Scientist: The target is the alpha subunit of prefoldin from Pyrodictiaceae, and the binder is a 78-residue miniprotein.

Target: MSQAGQSSRTITLEEALEQLSLLESQLNQLQATIREIEVRIAQLTAVEDALASLAEGAEDALIPLDGRGTVLVPASIKKLERILVHAGLNVFVEVDREKALEYLRDEKAALSKLLDAYSREYARLAQYYSALRSAIESALQAAPPQAKSQQSQQ

Starting design: MSPFEILREMLSREPDAAHFIKSSDKEENRKVLKELIEEIKEEAEEQDDPISAVFSPALKFLEDVLESGDEDVYVAVS

Structure prediction before any mutation:
Amino acid sequence: MSQAGQSSRTITLEEALEQLSLLESQLNQLQATIREIEVRIAQLTAVEDALASLAEGAEDALIPLDGRGTVLVPASIKKLERILVHAGLNVFVEVDREKALEYLRDEKAALSKLLDAYSREYARLAQYYSALRSAIESALQAAPPQAKSQQSQQ
Amino acid sequence: MSPFEILREMLSREPDAAHFIKSSDKEENRKVLKELIEEIKEEAEEQDDPISAVFSPALKFLEDVLESGDEDVYVAVS
């Protein structure tokens, strides 16, 4: 859009407020998705580290029963020669430790690329949101006071 | 379907299952793995970059398993 050159398309203040609300929703959704990808990458990293530390097994391991470690159970873990990897749906495949690590590494790489793409999209939309918000604030300084109250839910 | 919902389904959560059943029937296991590969390929083909690339590790993993002939499979049962 050519804002300085008088574009062929003009936006009313009401339309701009609607666009701002839509961008805010999109930014929130992207942020939530980015956080979930980051959590998954961290989980895969923790699994890789655990597989490395348990390569020869462990006689006195403390195994969390939940993901947060609220309850730990002492256990003996056999040498990790064959490992079950979740392949999808209800299917698990038994593979050796090296193949499991390769899969985890490849999955992390793919997620990192996705994270980078979404982070760039977030930054791009955040710039547009900031510019639009500034334009609306300038317009509201010239408008009746009741127009400002339409932003209260932010 | 959002990219995140697709990713979540393919990257799995803990299965809602009481136990696992090992299958050593190589012919049935190959069929199950091939069907899973086709499901993942279909899902990936419906996506644009960069989302479509997220399915590549799973496809490579499953194709490697089929090529190796080492297809012991466990099925989660509820």
């Amino acid at each position: 859009m050519s804002q300085a050159g008088q574009s062929s398309r003009t936006i009313t203040l009401e339309e701009a407020l609607e666009q701002l609300s839509l961008l805010e929703s999109q930014l929130n959704q992207l942020q939530a998705t980015i956080r979930e990808i980051e959590v998954r990458i961290a989980q895969l990293t923790a699994v890789e580290d655990a597989l490395a530390s348990l390569a020869e097994g462990a006689e006195d391991a403390l195994i969390p029963l939940d993901g947060r470690g609220t309850v730990l159970v002492p256990a003996s873990i056999k040498k990790l020669e064959r490992i079950l990897v979740h392949a999808g749906l209800n299917v698990f495949v038994e593979v050796d430790r090296e193949k499991a690590l390769e899969y985890l590494r490849d999955e992390k790489a793919a997620l990192s690329k996705l994270l980078d793409a979404y982070s760039r999209e977030y930054a791009r939309l955040a710039q547009y949101y900031s510019a639009l918000r500034s334009a609306i604030e300038s317009a509201l300084q010239a408008a009746p006071p009741q127009a400002k109250s339409q932003q209260s839910q932010q | 379907m959002s990219p995140f919902e697709i990713l979540r389904e393919m990257l799995s959560r803990e299965p809602d299952a009481a136990h696992f059943i090992k299958s050593s029937d190589k012919e049935e296991n190959r069929k199950v793995l091939k069907e899973l590969i086709e499901e993942i390929k279909e899902e990936a083909e419906e996506q644009d970059d960069p989302i479509s690339a997220v399915f590549s590790p799973a496809l490579k993993f499953l194709e490697d398993v089929l090529e190796s002939g080492d297809e012991d499979v466990y099925v989660a049962v509820s």

How does it sit?

Colleague: All the structures and binding effects here are computed predictions, not measurements. The binder's second strand pairs with the target's strand from Asn90 to Glu94. Its third helix lies along the target helix running from Lys99 to Tyr118, with binder Phe61 among the target's Val85, Val93, Val95, Lys99 and Tyr103. Its second helix covers the target's turn around Leu89, and its first reaches target Arg40.

Scientist: What does P15K+V54W+V75I do to that binder?

Colleague: It is far less likely to bind, by the model. Originally, binder Pro15 rests on target Phe92, Val54 on target Leu114, and Val75 grazes target Asn90. Afterwards, the model cannot place the binder reliably. Tryptophan may be too bulky between the helices, but no substitution can be singled out. The start remains the running best.

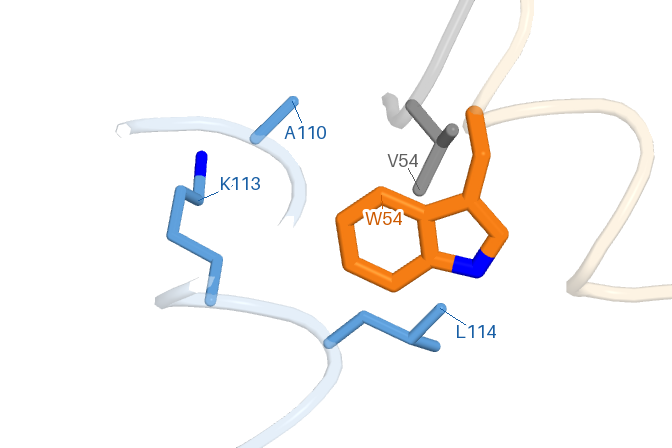
V54W near target Ala110, Lys113 and Leu114, with the old side chain gray, the new one orange and target residues blue. These views use one predicted model apiece and draw its polar contacts as dashes; the text counts only contacts that most of the models share.

Scientist: And D72N, in the second strand?

Colleague: Predicted affinity rises. Binder Asp72 makes a backbone hydrogen bond with target Glu94, but that brings their negative charges together. Asparagine keeps the bond and packs against Glu94 with a similar shape and no charge, so relief of repulsion is the likely reason. Binder Arg8 also gains a salt bridge to target Glu36. This becomes the running best.

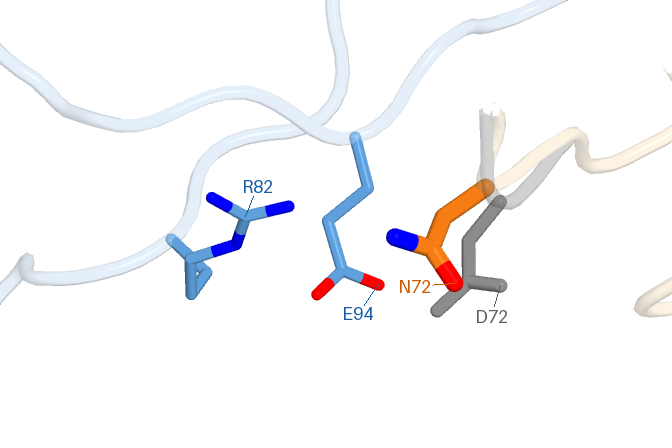
D72N with target Arg82 and Glu94.

Scientist: What happens when F4I+I40A+F61M is added?

Colleague: The modelled interaction gets weaker, so these are dropped. Binder Ile4 adds target Thr33 to the phenylalanine's contacts, while Ala40 loses a faint touch on target Ala87. Met61 keeps the target's valines and Tyr103 but misses Lys99, and binder Val54, Pro57 and Val65 each lose packing. A flexible methionine may support this helix less well than a broad ring, though the substitutions come together.

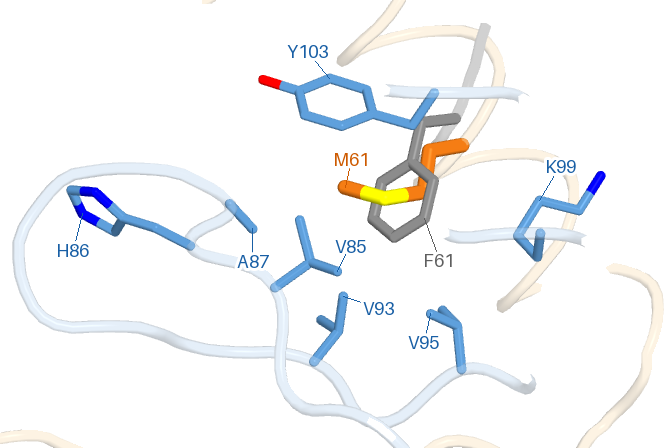
F61M among target Val85, Val93, Val95, Lys99 and Tyr103.

Scientist: How about F4P+P50L+I51V, in the first and third helices?

Colleague: That is expected to enhance affinity, and all three enter the running best. Binder Leu50 covers the same target Leu114, Ala117 and Tyr118 as proline, while the smaller Val51 only brushes that patch. Pro4 gives up target Gln29 and Leu30, and neighbouring binder Pro3 settles against target Thr33 and Tyr118. The helix ends may fit better together, but the credit belongs to the set.

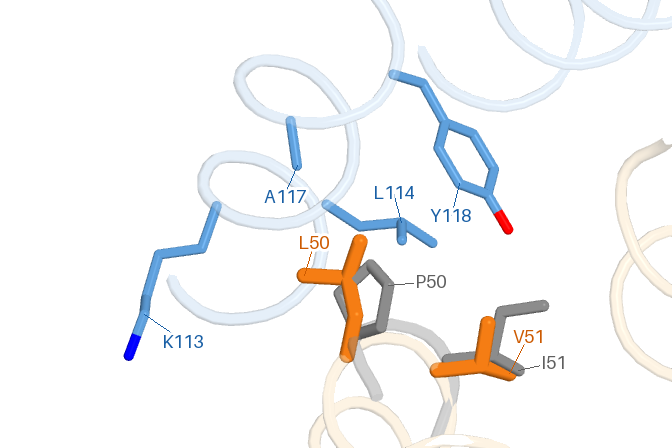
P50L and I51V beside target Leu114, Ala117 and Tyr118.

Scientist: What about L33N alone, in the second helix?

Colleague: Predicted affinity falls sharply, and the binder keeps its leucine. Leu33 only skims target Val91 and Val93, and asparagine still skims Val93. Binder Asn72 even gains a hydrogen bond to target Glu94, so the contacts hardly explain the drop. Perhaps leucine supports the binder's own hydrophobic core, where a polar amide would be costly.

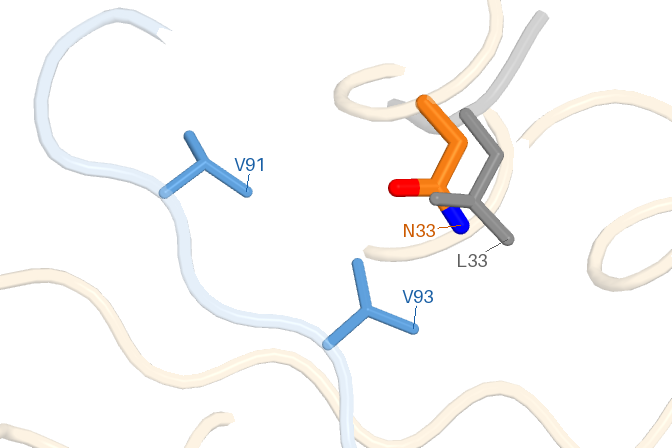
L33N near target Val91 and Val93.

Scientist: How does L11I+D64Q+A76R fare?

Colleague: By the model, it is less likely to bind, so the running best stands. Binder Leu11 lies against target Glu36, Ile37 and Arg40, whereas isoleucine finds no lasting partner. Gln64 trades a salt bridge with target Lys99 for a hydrogen bond. Arg76 retains the backbone bonds to target Asn90 but loses alanine's packing on Phe92. Binder Asp70 also loses its salt bridge to target Arg82, although Lys60 gains one to target Asp106. Any of the losses could contribute.

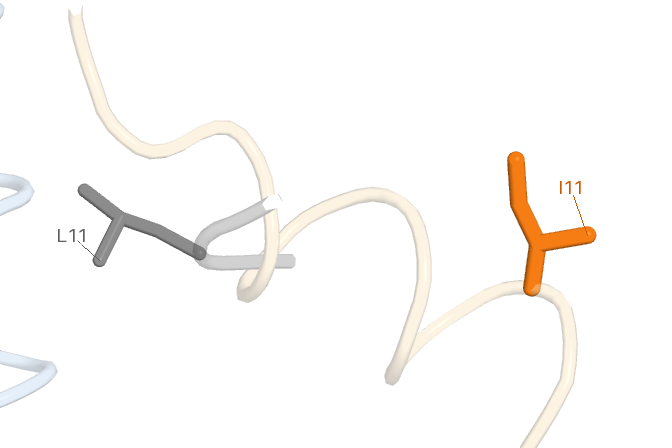
L11I, with the old binder laid onto the new pose and no target residue close enough to draw.

Scientist: And V51W, near the start of the third helix?

Colleague: It is expected to reduce affinity and is not kept. Where valine makes only glancing contact, tryptophan packs against target Leu114 and Tyr118 and hydrogen-bonds to the tyrosine. However, binder Pro3 loses target Thr33 and Tyr118, with Pro4 picking up Thr33. The large ring seems to gain its contacts at the first helix's expense.

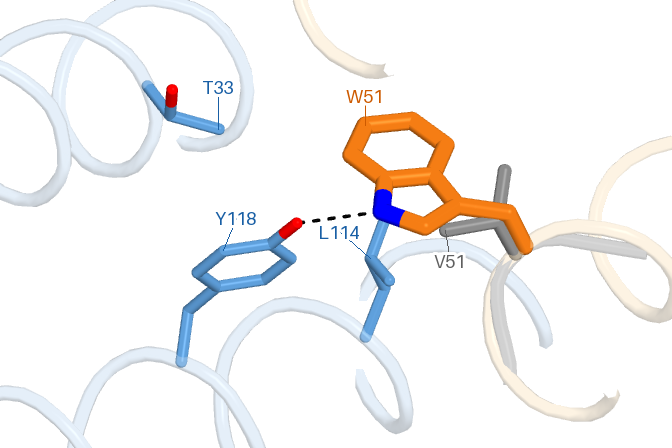
V51W with target Thr33, Leu114 and Tyr118.

Scientist: What comes of L7M+F20V+Y74W?

Colleague: The modelled interaction gets stronger, making this the running best. Binder position 7 moves from target Leu114 and Tyr118 to Ile37 and Leu111, a nonpolar patch that flexible methionine could suit. Val20 still meets target Phe92. Trp74 preserves tyrosine's packing on target Leu84, backbone bond to Phe92 and hydrogen bond to Glu94, though not its packing on Glu94. Binder Ala76 adds packing on target Asn90. Which substitution matters most is unresolved.

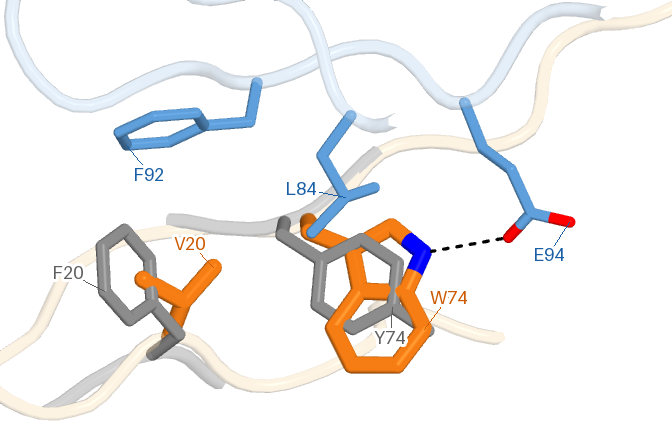
Y74W and F20V with target Leu84, Phe92 and Glu94.

Scientist: Suppose that design takes A53E+D64E+W74S?

Colleague: Predicted affinity falls, and none is carried forward. Binder Glu53 grazes target Ala110 as alanine does, and Glu64 preserves the salt bridge to target Lys99. Ser74 keeps the backbone bond to target Phe92 but loses Leu84 and Glu94, while binder Ala76 loses a hydrogen bond to target Asn90. The missing ring is the likeliest cause, despite a new salt bridge from binder Lys22 to target Glu94.

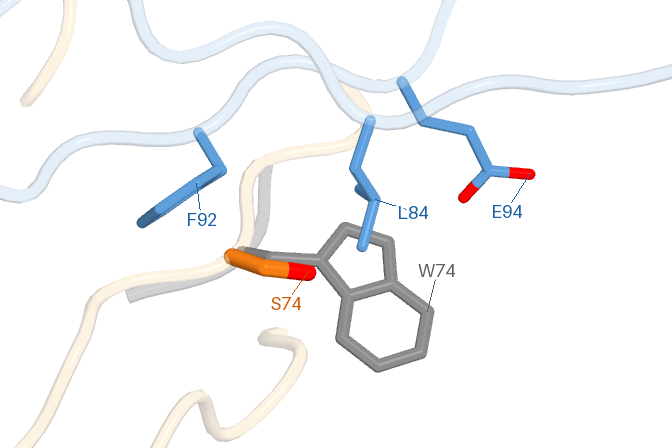
W74S beside target Leu84, Phe92 and Glu94.

Scientist: And D16E+A58L+D64E?

Colleague: Predicted affinity is about level, leaving the running best in place. Binder position 16 has no stable target contact with either acid. Leu58 goes beyond alanine's light touch to pack on target Ala87 and Tyr103, but binder Leu62 loses Ala87, which looks like an even exchange. Glu64, like aspartate, pairs with target Lys99 while sitting near negative Glu102.

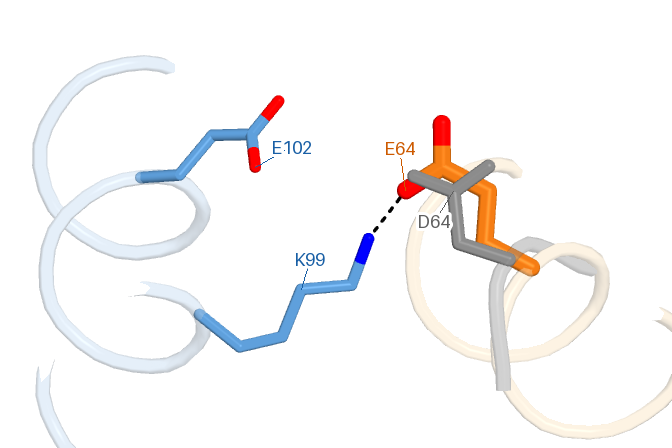
D64E with target Lys99 and Glu102.

Scientist: Where does I21V+L50R+W74Y come out?

Colleague: It is about as likely to bind, by the model, and is not adopted. Binder position 21 stays off the interface. Arg50 gives up target Leu114 and Ala117, keeps Tyr118 and forms a salt bridge with Glu121, perhaps compensating. Binder Ser2 and Pro3 also gain contacts. Tyr74 reproduces tryptophan's interactions with target Leu84, Phe92 and Glu94, suggesting either ring serves.

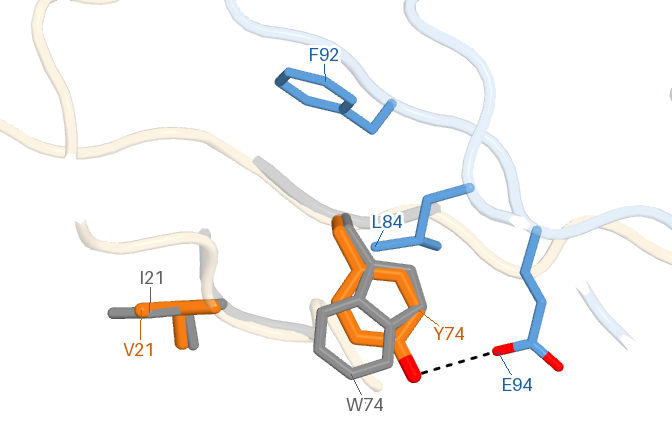
W74Y and I21V, with target Leu84, Phe92 and Glu94.

Scientist: What about L11S+S12K+V65I?

Colleague: The modelled interaction is essentially unchanged, so the running best stays. Binder Ser11 loses leucine's contact with target Arg40, Lys12 loses serine's slight touch on target His86, and Ile65 sits on target Val93 just as valine does. Leu11 therefore looks dispensable here, which cautions against blaming L11I for the earlier decline.

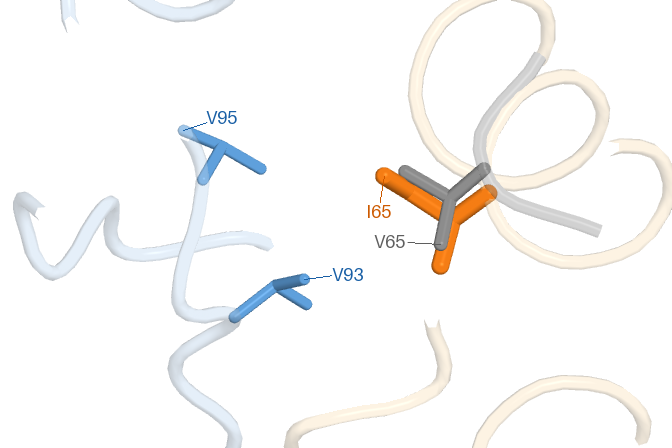
V65I near target Val93 and Val95.

Scientist: And M7Y+L36I+V73A?

Colleague: That combination is expected to reduce affinity and is set aside. Binder Tyr7 holds neither of methionine's partners, target Ile37 and Leu111. Ile36 covers the same target Ala87, Gly88, Leu89 and Val91 as leucine, and Ala73, like valine, only skims the target strand. Binder Val32 and Val65 lose target Val91 and Val93 respectively, although Leu33 gains Val93. Both the vacated patch and the shifted packing could matter.

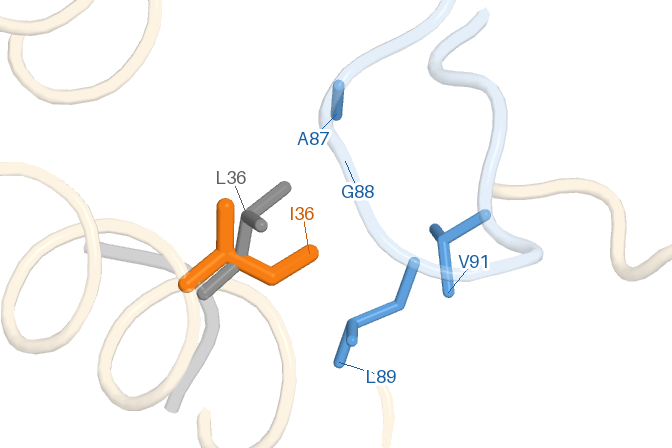
L36I against target Ala87, Gly88, Leu89 and Val91.

Scientist: How does the binder respond to P3L+L11M+L36K?

Colleague: The modelled interaction gets much weaker, and these are discarded. Binder Leu3 leaves target Tyr118 for Thr33, Glu36 and Ile37, and Met11 adds a backbone hydrogen bond with target Arg40. Lys36 hydrogen-bonds to target Leu89's backbone but loses Ala87 and Gly88. Binder Val32 and Pro57 also lose target Val91 and Tyr103 respectively. Placing a charge against that nonpolar turn is a plausible cost, though it is not isolated.

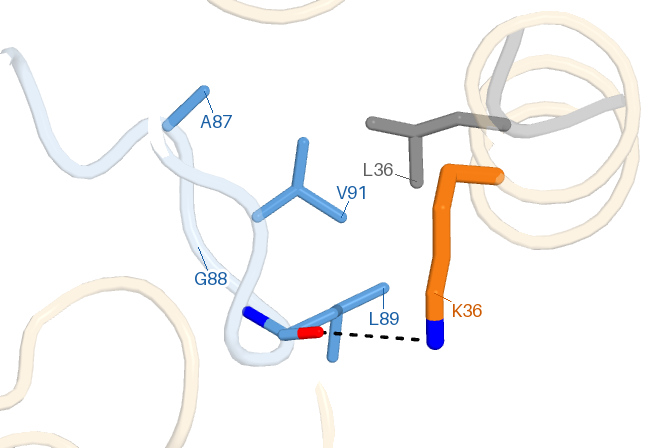
L36K at target Ala87, Gly88, Leu89 and Val91.

Scientist: What does W74S do by itself?

Colleague: Predicted affinity falls, so tryptophan stays. Serine loses target Leu84, and the strand pairing slips. Binder position 74 now makes its backbone bond with target Glu94 instead of Phe92, Ala76 pairs with Phe92, and Asn72 loses Glu94. Binder Asp70 also loses target Arg82. The ring may help hold the strands in register, although the earlier serine design keeps its Phe92 bond. What both share is the loss of Leu84 packing.

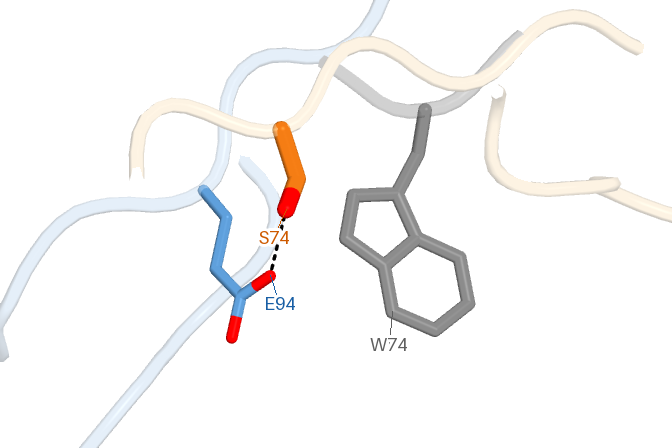
W74S with target Glu94, the old binder laid onto the new pose.

Scientist: And V20Y+F61M+V73W?

Colleague: The model makes it much less likely to bind, and the running best holds. Binder Tyr20 still meets target Phe92, and Trp73 presses on target Val91 and Val93, more firmly than valine meets that strand. Met61 again misses target Lys99. Despite some new packing elsewhere, binder Val32 loses target Val91, and Leu50 loses target Ala117 and Tyr118. Crowding by tryptophan could compound the loss of Phe61's ring.

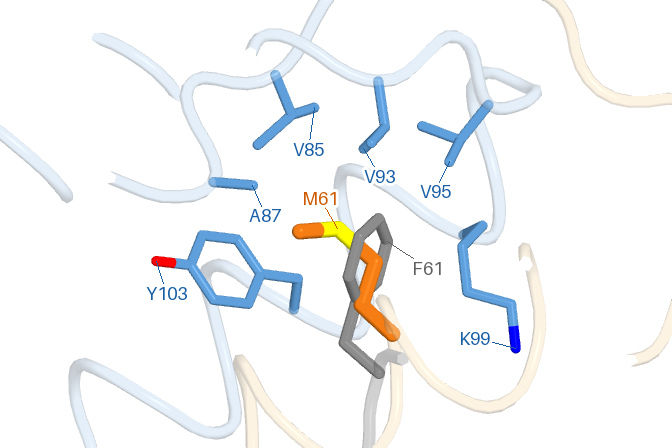
F61M with target Val85, Val93, Val95, Lys99 and Tyr103.

Scientist: Which design is best overall?

Colleague: The one carrying F4P+L7M+F20V+P50L+I51V+D72N+Y74W. Its predicted affinity is far above the start's, and its interface is modelled with confidence.

Final design: MSPPEIMREMLSREPDAAHVIKSSDKEENRKVLKELIEEIKEEAEEQDDLVSAVFSPALKFLEDVLESGDENVWVAVS

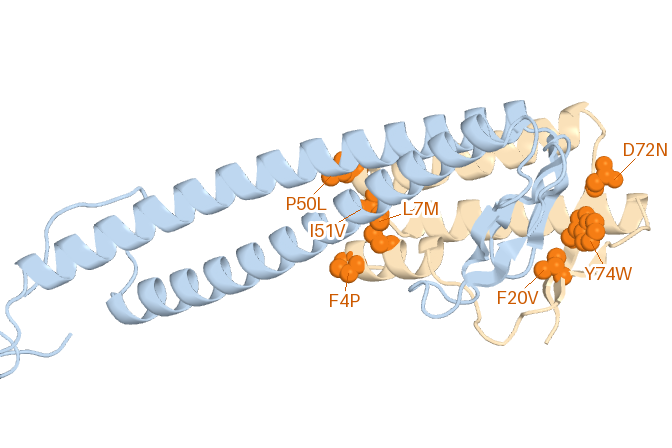
The whole final complex, with the target pale blue, the binder pale orange and side chains that differ from the start as orange spheres.

Scientist: So what does this target want from a binder?

Colleague: The predictions favor a paired strand backed by hydrophobic helices. On the strand, they favor neutral asparagine at binder position 72 beside target Glu94, and tryptophan or tyrosine at 74 over target Leu84. Leucine at binder position 33 matters despite its slight contact. All three preferences draw on single substitutions.

The evidence from combinations is less certain. It favors binder Phe61 among the target's valines, Leu36 on the turn around target Leu89, Met7 against target Ile37 and Leu111, and an acid at 64 facing target Lys99. Near target Tyr118, binder Pro3, Leu50 and a compact Val51 work together, though arginine at 50 appears tolerated.

In the binder, the predictions argue against aspartate at 72, serine at 74, asparagine at 33 and tryptophan at 51, and more tentatively against lysine at 36, methionine at 61 and tryptophan at 54 or 73. Extra contacts need not raise predicted affinity when they come at a neighbour's expense.